The target was the Tetracyclin repressor SlmA-like C-terminal domain-containing protein from Cyanophyceae.

Target sequence: MVRLSWTGTPLEIAIPELIRAVIAAHAINPRLHQVLNEEIPRSERLQQMQQAEERIAGLLRAYLERWNSRIHPSNLEMTVFILGRTVESLCHSAVIEHPDFVIDSQFEQEVSNLLLSYLVGKPLLNADLKP

Starting nanobody, numbered sequentially along the chain: QVQLVESGGGLVQAGGSLRLSCAASGFTNIFGIMAWYRQAPGKEREWVAAISAATGLTRYADSVKGRFTISRDNAKNTVYLQMNSLKPEDTAVYYCNVFEILADLDADEYWGQGTQVTVSA

A model of the two together, with the target as the first chain:
């Protein structure tokens, strides 16, 4: 895995740029849009969605390994899984059900805030539930 | 292919100003982060400032806030670092950096060769 120096950039710049890139990939990639509109068999659509999830997870892992001491979640593997699936699922569903969200900068801001709040916010259920 | 060329470094007395430039070529998409890093002799490279290519949002390391300003000229694909009120501790090689996430969600990172800034007492 190539170590990316962007991991030195503050969360408040890096996370929104990742979210913007994922949204743009769904909005301006005609082949991906056609897959979501059922021109390609379901099994191929699932494979492409899994590949996108894996790429998002990879970017998140590279970034969060540097920022581990600043973020609340302590289980990096679980955190990367949760966030990668969340981002891909939201973007995928928006293209199908709310394409107006995909071109709305407020959607990008809301998804970015969701990730930032999870990463730096204190849990309401508390740390005493550690395994 | 993306190439980054820094310029504008030099020798300046404390309290003076310099403006660094980073000319970028070969970009096909501007979803990314443009940043300046610096490395003083015997120290690790450290982040100085960053600007979002898409939104123009900027952030700065605490040591340079209020003295340095990062900016971008979209028409020339050039990133600038205006450095005011320079201190001897700002002496370093300054590197331009671009991080770009592509449409297939692959990521690319580019560095310039660096430009020397020396601040004398």
């Amino acid at each position: 895995m190539v170590r990316l120096s962007w991991t030195g950039t503050p969360l408040e710049i890096a996370i929104p740029e990742l979210i913007r890139a994922v949204i743009a990939a769904h909005a301006i990639n005609p082949r991906l849009h056609q897959v979501l509109n059922e021109e390609i068999p379901r099994s191929e659509r699932l494979q492409q969605m899994q590949q996108a999830e894996e790429r998002i997870a990879g970017l998140l892992r590279a970034y969060l390994e540097r920022w581990n001491s600043r973020i609340h979640p302590s289980n990096l593997e679980m955190t990367v899984f949760i966030l990668g699936r969340t981002v891909e699922s939201l973007c995928h569903s928006a293209v199908i059900e709310h394409p107006d969200f995909v071109i709305d900068s407020q959607f990008e801001q809301e998804v970015s805030n969701l990730l930032l709040s999870y990463l730096v916010g204190k849990p309401l259920l508390n740390a005493d539930l550690k395994p | 292919q993306v190439q980054l060329v820094e310029s504008g470094g030099g020798l300046v007395q404390a309290g003076g100003s310099l403006r660094l430039s980073c000319a970028a070529s070969g970009f096909t998409n501007i979803f990314g982060i443009m940043a300046w890093y610096r490395q003083a002799p015997g120290k690790e490279r450290e982040w100085v400032a960053a600007i979002s290519a898409a939104t123009g949002l900027t952030r700065y390391a605490d040591s340079v806030k209020g003295r340095f300003t990062i900016s971008r000229d979209n028409a020339k694909n050039t990133v600038y670092l205006q450095m005011n009120s320079l201190k001897p501790e700002d002496t370093a090689v300054y590197y331009c950096n671009v991080f770009e996430i592509l449409a297939d969600l692959d990521a690319d990172e580019y560095w310039g060769q660096g430009t020397q800034v020396t601040v004398s007492a």

All structures and effects on binding were computed predictions, not measurements.

## Mutant 1: Thr55Leu and Ile101Glu

With Thr55Leu in CDR2 and Ile101Glu in CDR3, the binder was predicted to form its complex far less readily. Thr55 had made no lasting contact, whereas Ile101 had rested against the target's Leu18, Ala21 and Leu59. The mutant could not be placed with confidence. Burying a charge in that nonpolar patch was the likelier problem, though neither substitution was tested alone.

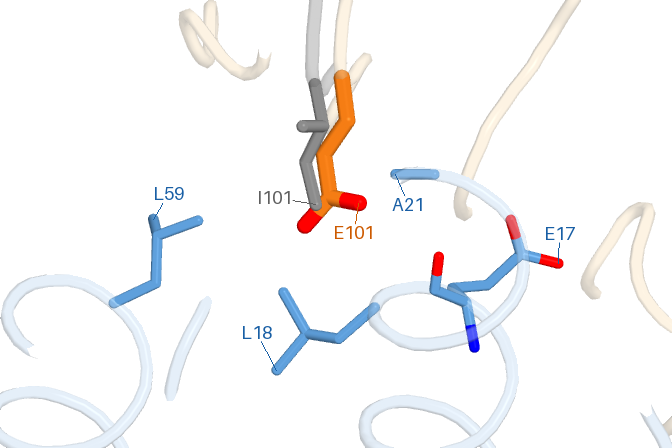
Ile101Glu, with the old side chain gray, the new one orange, and target Glu17, Leu18, Ala21 and Leu59 blue. In every panel, a dashed line is a polar contact in that particular model; the text follows the consensus of the predictions, so the two can differ.

## Mutant 2: Ile33Val and Ala54Arg

Ile33Val in CDR1 and Ala54Arg in CDR2, placed in the starting design, appeared favorable to predicted binding. The smaller Val33 still met target Ile13 and Glu17 but gave up Thr9 and Ala14. Arg54 added salt bridges to target Glu17 and Glu108 and a hydrogen bond to the Pro16 backbone, perhaps offsetting the like charge of Arg20, which it touched as alanine had. This pair was kept, giving the next parent.

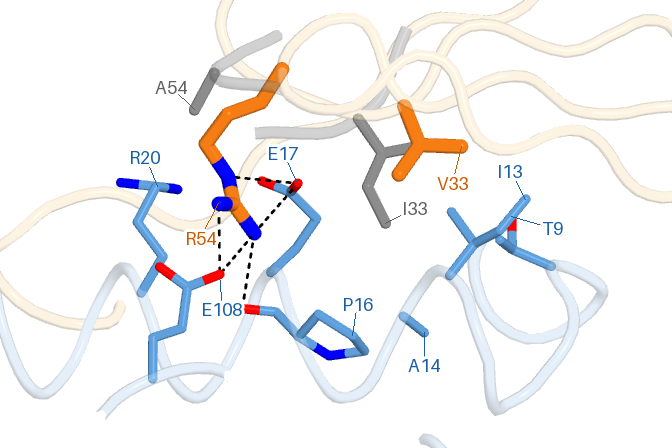
Ile33Val and Ala54Arg with target Ile13, Pro16, Glu17, Arg20 and Glu108.

## Mutant 3: Phe99Trp

Predicted binding after Phe99Trp in CDR3 was far better than the parent's. Phenylalanine had touched target Trp6 and Thr9. Tryptophan kept both, reached Ser5 and Glu17, and hydrogen-bonded to Thr9 and the Ser5 backbone. Its larger ring, with an NH donor that phenylalanine lacks, probably suited this partly polar surface. This mutant became the parent.

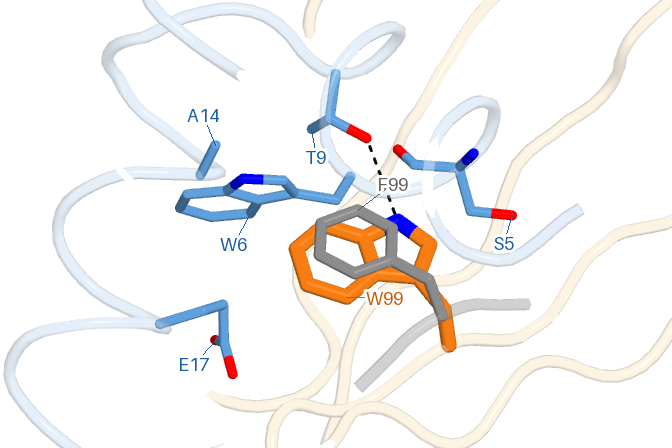
Phe99Trp with target Ser5, Trp6, Thr9, Ala14 and Glu17.

## Mutant 4: Ile51Val and Asp106Tyr

With Ile51Val in CDR2 and Asp106Tyr in CDR3, the complex was expected to form about as readily. Either residue at 51 only grazed target Ile13. Tyr106 lay against target Arg55, which aspartate had scarcely reached, but this brought no evident net benefit, and the parent stayed.

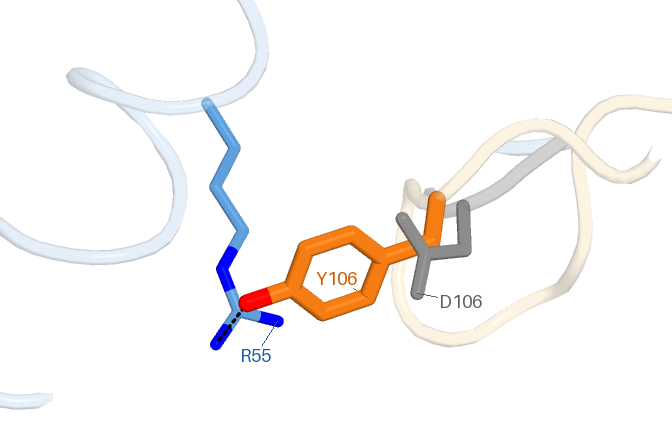
Asp106Tyr with target Arg55.

## Mutant 5: Val33Gly and Ile101Ser

Val33Gly and Ile101Ser together seemed highly unfavorable to modelled binding. Val33 had covered target Ile13 and Glu17, while Ile101 had nestled among target Trp6, Leu18 and Ala21. No reliable bound arrangement emerged, plausibly because nonpolar bulk had been removed from two parts of the interface at once.

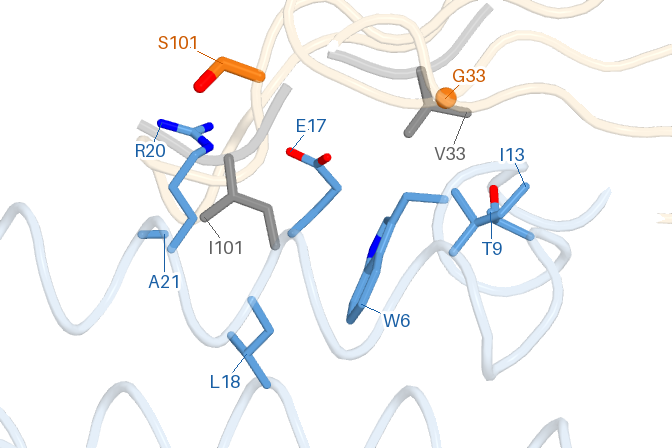
Ile101Ser and Val33Gly with target Trp6, Ile13, Glu17, Leu18 and Ala21.

## Mutant 6: Leu105Val

Computed binding after Leu105Val in CDR3 was on par with the parent's. Leucine had spanned target Ala21, Val22, Arg55 and Ile56. Valine retained only Ile56, while binder Ile101 gained target Leu59. A smaller hydrophobic residue apparently sufficed, but it was not adopted.

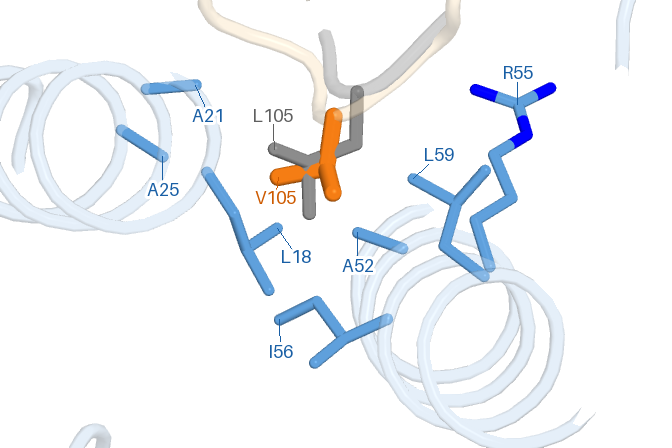
Leu105Val with target Ala21, Arg55, Ile56 and Leu59.

## Mutant 7: Glu109Met

With Glu109Met in CDR3, the complex was predicted to form less readily. Methionine touched target Ser5 and Trp6 but lacked glutamate's hydrogen bond to Ser5. Binder Arg59 also lost its salt bridge to target Glu12. Extra packing seemed a poor exchange for these polar interactions.

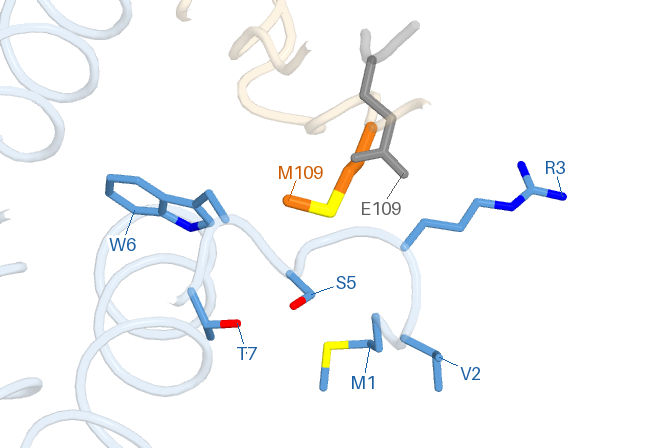
Glu109Met with target Arg3, Ser5 and Trp6.

## Mutant 8: Val33Ile and Asp104Glu

The reversion Val33Ile, with Asp104Glu in CDR3, appeared strongly unfavorable to predicted binding. Ile33 met the same target residues as valine, but position 104 lost its backbone hydrogen bond to target Arg55. Framework Tyr37 and Trp111 also left target Leu4, although Tyr37 gained a bond to the Ser5 backbone. The losses may have mattered, but could not be assigned to either substitution.

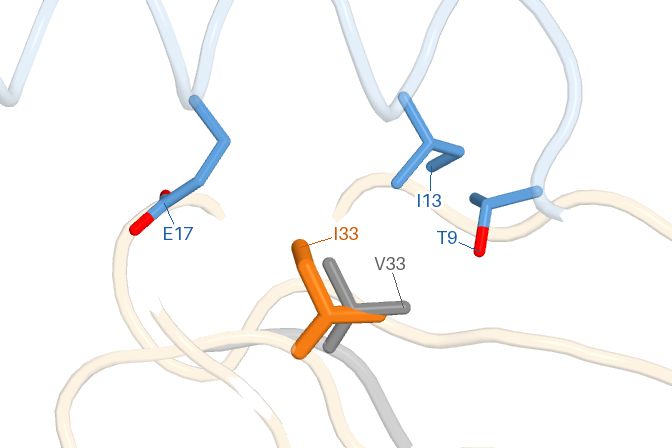
Val33Ile with target Thr9, Ile13 and Glu17.

## Mutant 9: Glu109Pro

Modelled binding after Glu109Pro was far worse than the parent's, and the binder's placement became uncertain. Proline offered no polar group to replace glutamate's hydrogen bond with target Ser5. Its rigid ring may also have distorted the binder's backbone, which would explain a heavier penalty than methionine's.

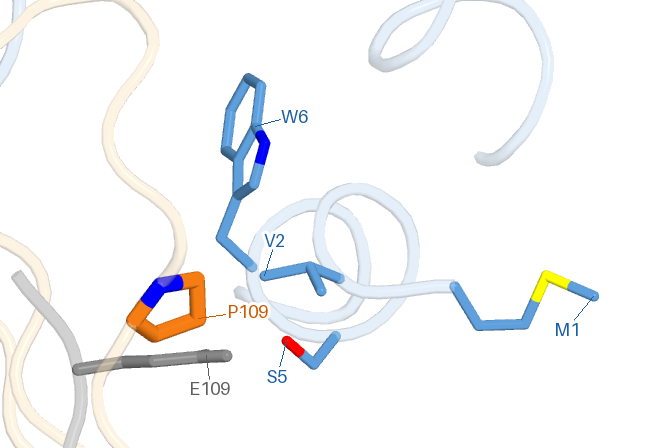
Glu109Pro with target Met1, Val2, Ser5 and Trp6.

## Mutant 10: Asn97His and Asp104Phe

With Asn97His and Asp104Phe in CDR3, the complex was expected to form less readily. His97 touched target Ser5 without asparagine's hydrogen bond, while Phe104 preserved the backbone bond to target Arg55. Binder Trp99 and Ile101 lost packing against target Ser5 and Trp6, respectively, suggesting that the bulkier pair disturbed the loop's fit.

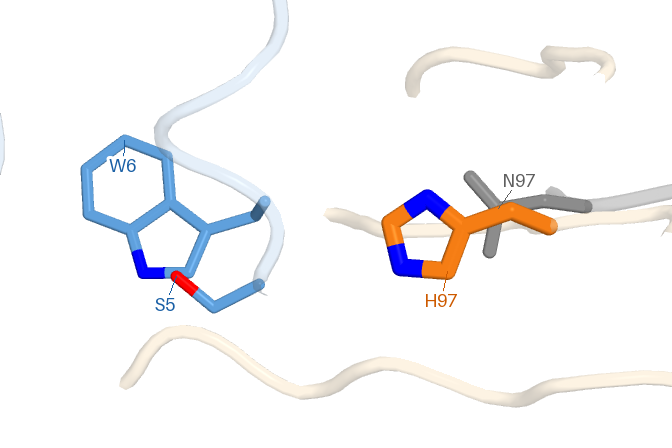
Asn97His with target Ser5 and Trp6.

## Mutant 11: Ser52Gln and Leu57Ile

Ser52Gln and Leu57Ile in CDR2 seemed unfavorable to computed binding. Gln52 hydrogen-bonded to target Glu17, which serine had only brushed. However, Leu57 had lain across target Glu12 and Ile13, whereas isoleucine, branched nearer the backbone, merely skimmed Ile13. Binder Arg59 also lost its salt bridge to Glu12. These losses may have outweighed the new bond.

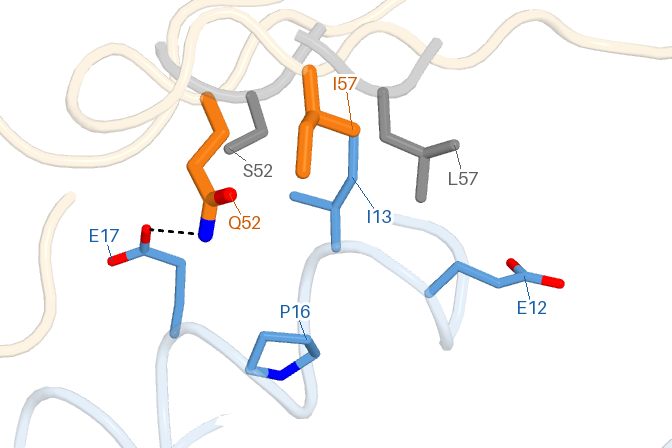
Ser52Gln and Leu57Ile with target Glu12, Ile13, Pro16 and Glu17.

## Mutant 12: Leu57Pro and Asp104Glu

Predicted binding after Leu57Pro and Asp104Glu was far worse than the parent's. Proline surrendered most of leucine's contact with target Glu12 and Ile13, although Glu104 this time kept the backbone bond to target Arg55. The binder shifted, and its Asn97 and Trp99 lost contacts with target Ser5. Proline may have reshaped CDR2, but Glu104 had now appeared in two poor mutants.

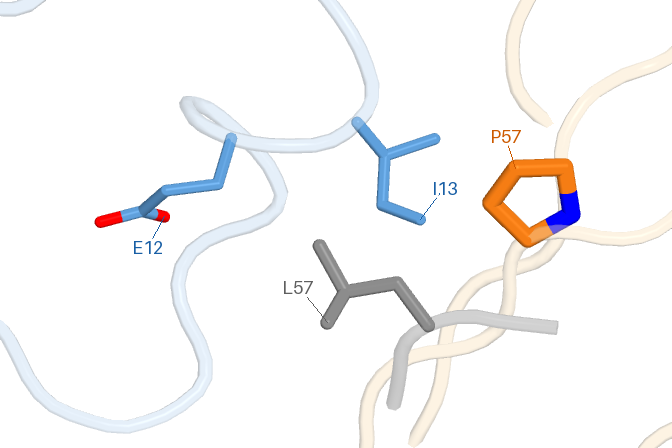
Leu57Pro with target Glu12 and Ile13.

## Mutant 13: Ala103Pro

With Ala103Pro in CDR3, the complex was predicted to form about as readily. Alanine had touched target Ala25, and proline added Ala24 and Ile28. The loop apparently accommodated the ring without profiting from the wider contact, so the parent was retained.

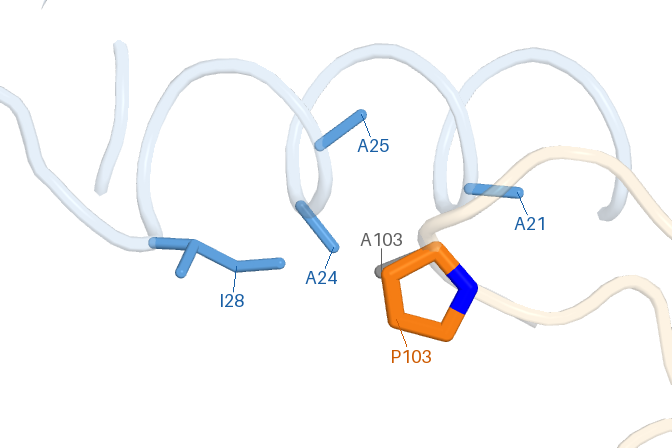
Ala103Pro with target Ala21, Ala24, Ala25 and Ile28.

## Mutant 14: Asp104Ser and Ala107Leu

Asp104Ser and Ala107Leu in CDR3 appeared favorable to modelled binding. Ser104 maintained the backbone bond to target Arg55. Leu107 reached target Trp6, where alanine had made no consistent contact, and binder Ile101 gained target Leu59. Covering the aromatic ring plausibly helped, although serine's share could not be separated. Both substitutions entered the parent.

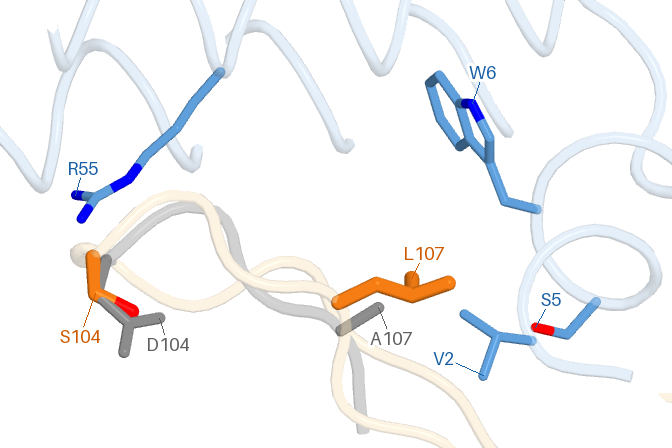
Ala107Leu and Asp104Ser with target Val2, Ser5, Trp6 and Arg55.

## Mutant 15: Trp99Arg and Leu102Ile

Computed binding after Trp99Arg and Leu102Ile in CDR3 was far worse than the new parent's. Arg99 kept a hydrogen bond to target Thr9 but lost the one to the Ser5 backbone, along with all of tryptophan's packing. Position 102 gave up only a glancing contact with target Ala21, so losing the broad ring was the likelier cause.

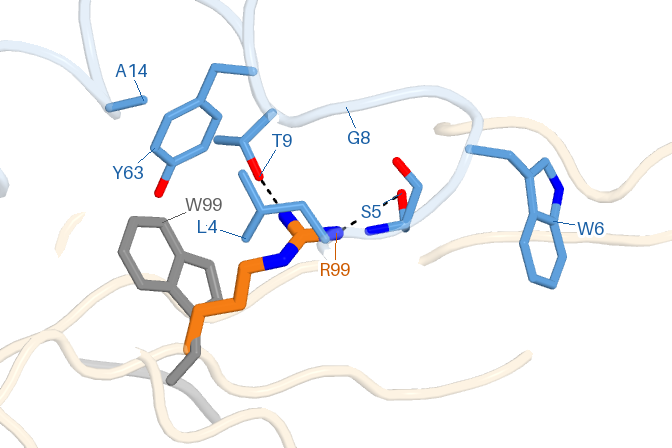
Trp99Arg with target Ser5, Trp6, Thr9 and Ala14.

## Mutant 16: Arg54Tyr and Leu57Phe

With Arg54Tyr and Leu57Phe, the complex was expected to form about as readily. Tyr54 stayed against target Arg20 without the salt bridges to Glu17 and Glu108, and Phe57 met target Glu12 and Ile13 more loosely than leucine. Relief of repulsion from Arg20 may have compensated, or the bridges may have contributed little. The parent stayed.

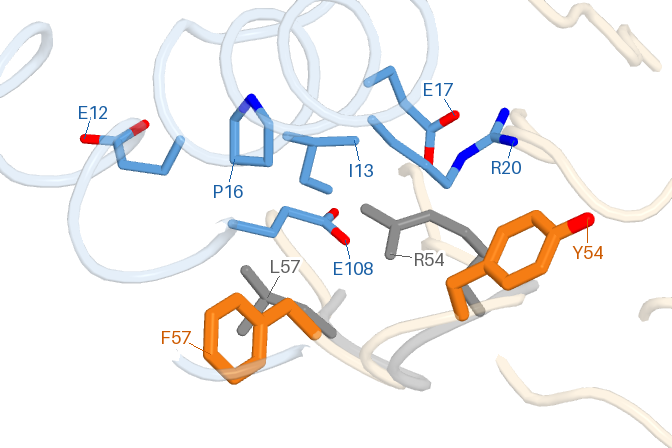
Arg54Tyr and Leu57Phe with target Glu12, Ile13, Glu17, Arg20 and Glu108.

## Mutant 17: Asn97Pro and Ala103Ser

Asn97Pro and Ala103Ser seemed highly unfavorable to predicted binding. Asn97 had grazed target Ser5 and Ala103 had rested on target Ala24, but neither replacement held a contact. The binder moved, bringing its Phe31 onto target Trp6, Glu17 and Leu18 and breaking Trp99's bond to the Ser5 backbone. Proline may have deformed the base of CDR3.

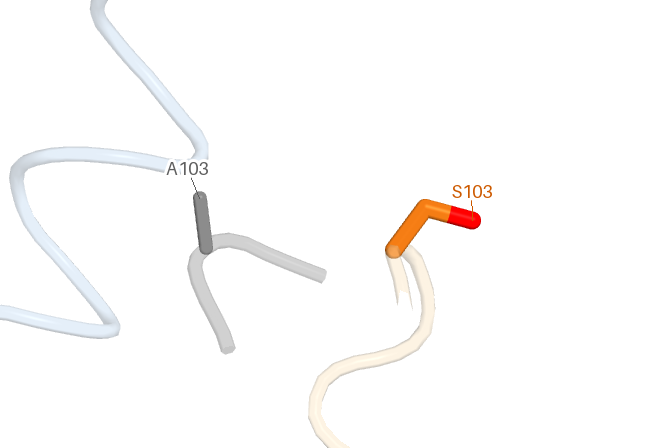
Ala103Ser, with the old binder laid onto the new pose and no target residue near enough to draw.

## What the predictions favored

Mutant 14 was the best design, with predicted binding far better than the start and a confidently modelled interface. It carried Ile33Val, Ala54Arg, Phe99Trp, Asp104Ser and Ala107Leu.

Final sequence: QVQLVESGGGLVQAGGSLRLSCAASGFTNIFGVMAWYRQAPGKEREWVAAISARTGLTRYADSVKGRFTISRDNAKNTVYLQMNSLKPEDTAVYYCNVWEILASLDLDEYWGQGTQVTVSA

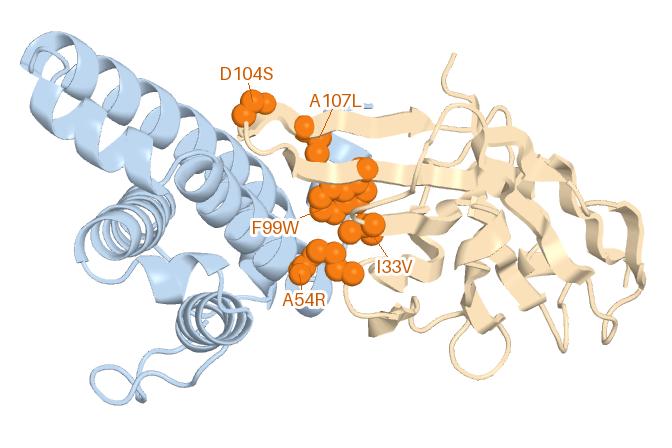
The final complex, with the target pale blue, the binder pale orange and side chains that differ from the start as orange spheres.

The predictions favored a largely hydrophobic CDR3 with well-placed hydrogen bonds. The clearest preferences were tryptophan at 99, against target Ser5, Trp6 and Thr9, and glutamate at 109, bonding to Ser5. Paired substitutions suggested aliphatic bulk at 101, against target Leu18 and Ala21, and at 107, against Trp6. Position 105 accepted leucine or valine, while 104 held target Arg55 through its backbone and accommodated a small serine.

Around this core, binder Val33, Leu57 and Arg59 covered target Ile13 and its acidic neighbors, and framework Tyr37, Arg45, Trp47 and Trp111 covered target Leu4, Ser5 and Pro10. Position 54 carried arginine, although tyrosine did as well alongside Phe57.

The predictions disfavored proline or methionine at 109 and, in paired substitutions, arginine at 99, charged or small polar residues at 101, glycine at 33, glutamate at 104, and proline at 57 or 97. Extra contact at 103 or 106 brought no predicted gain.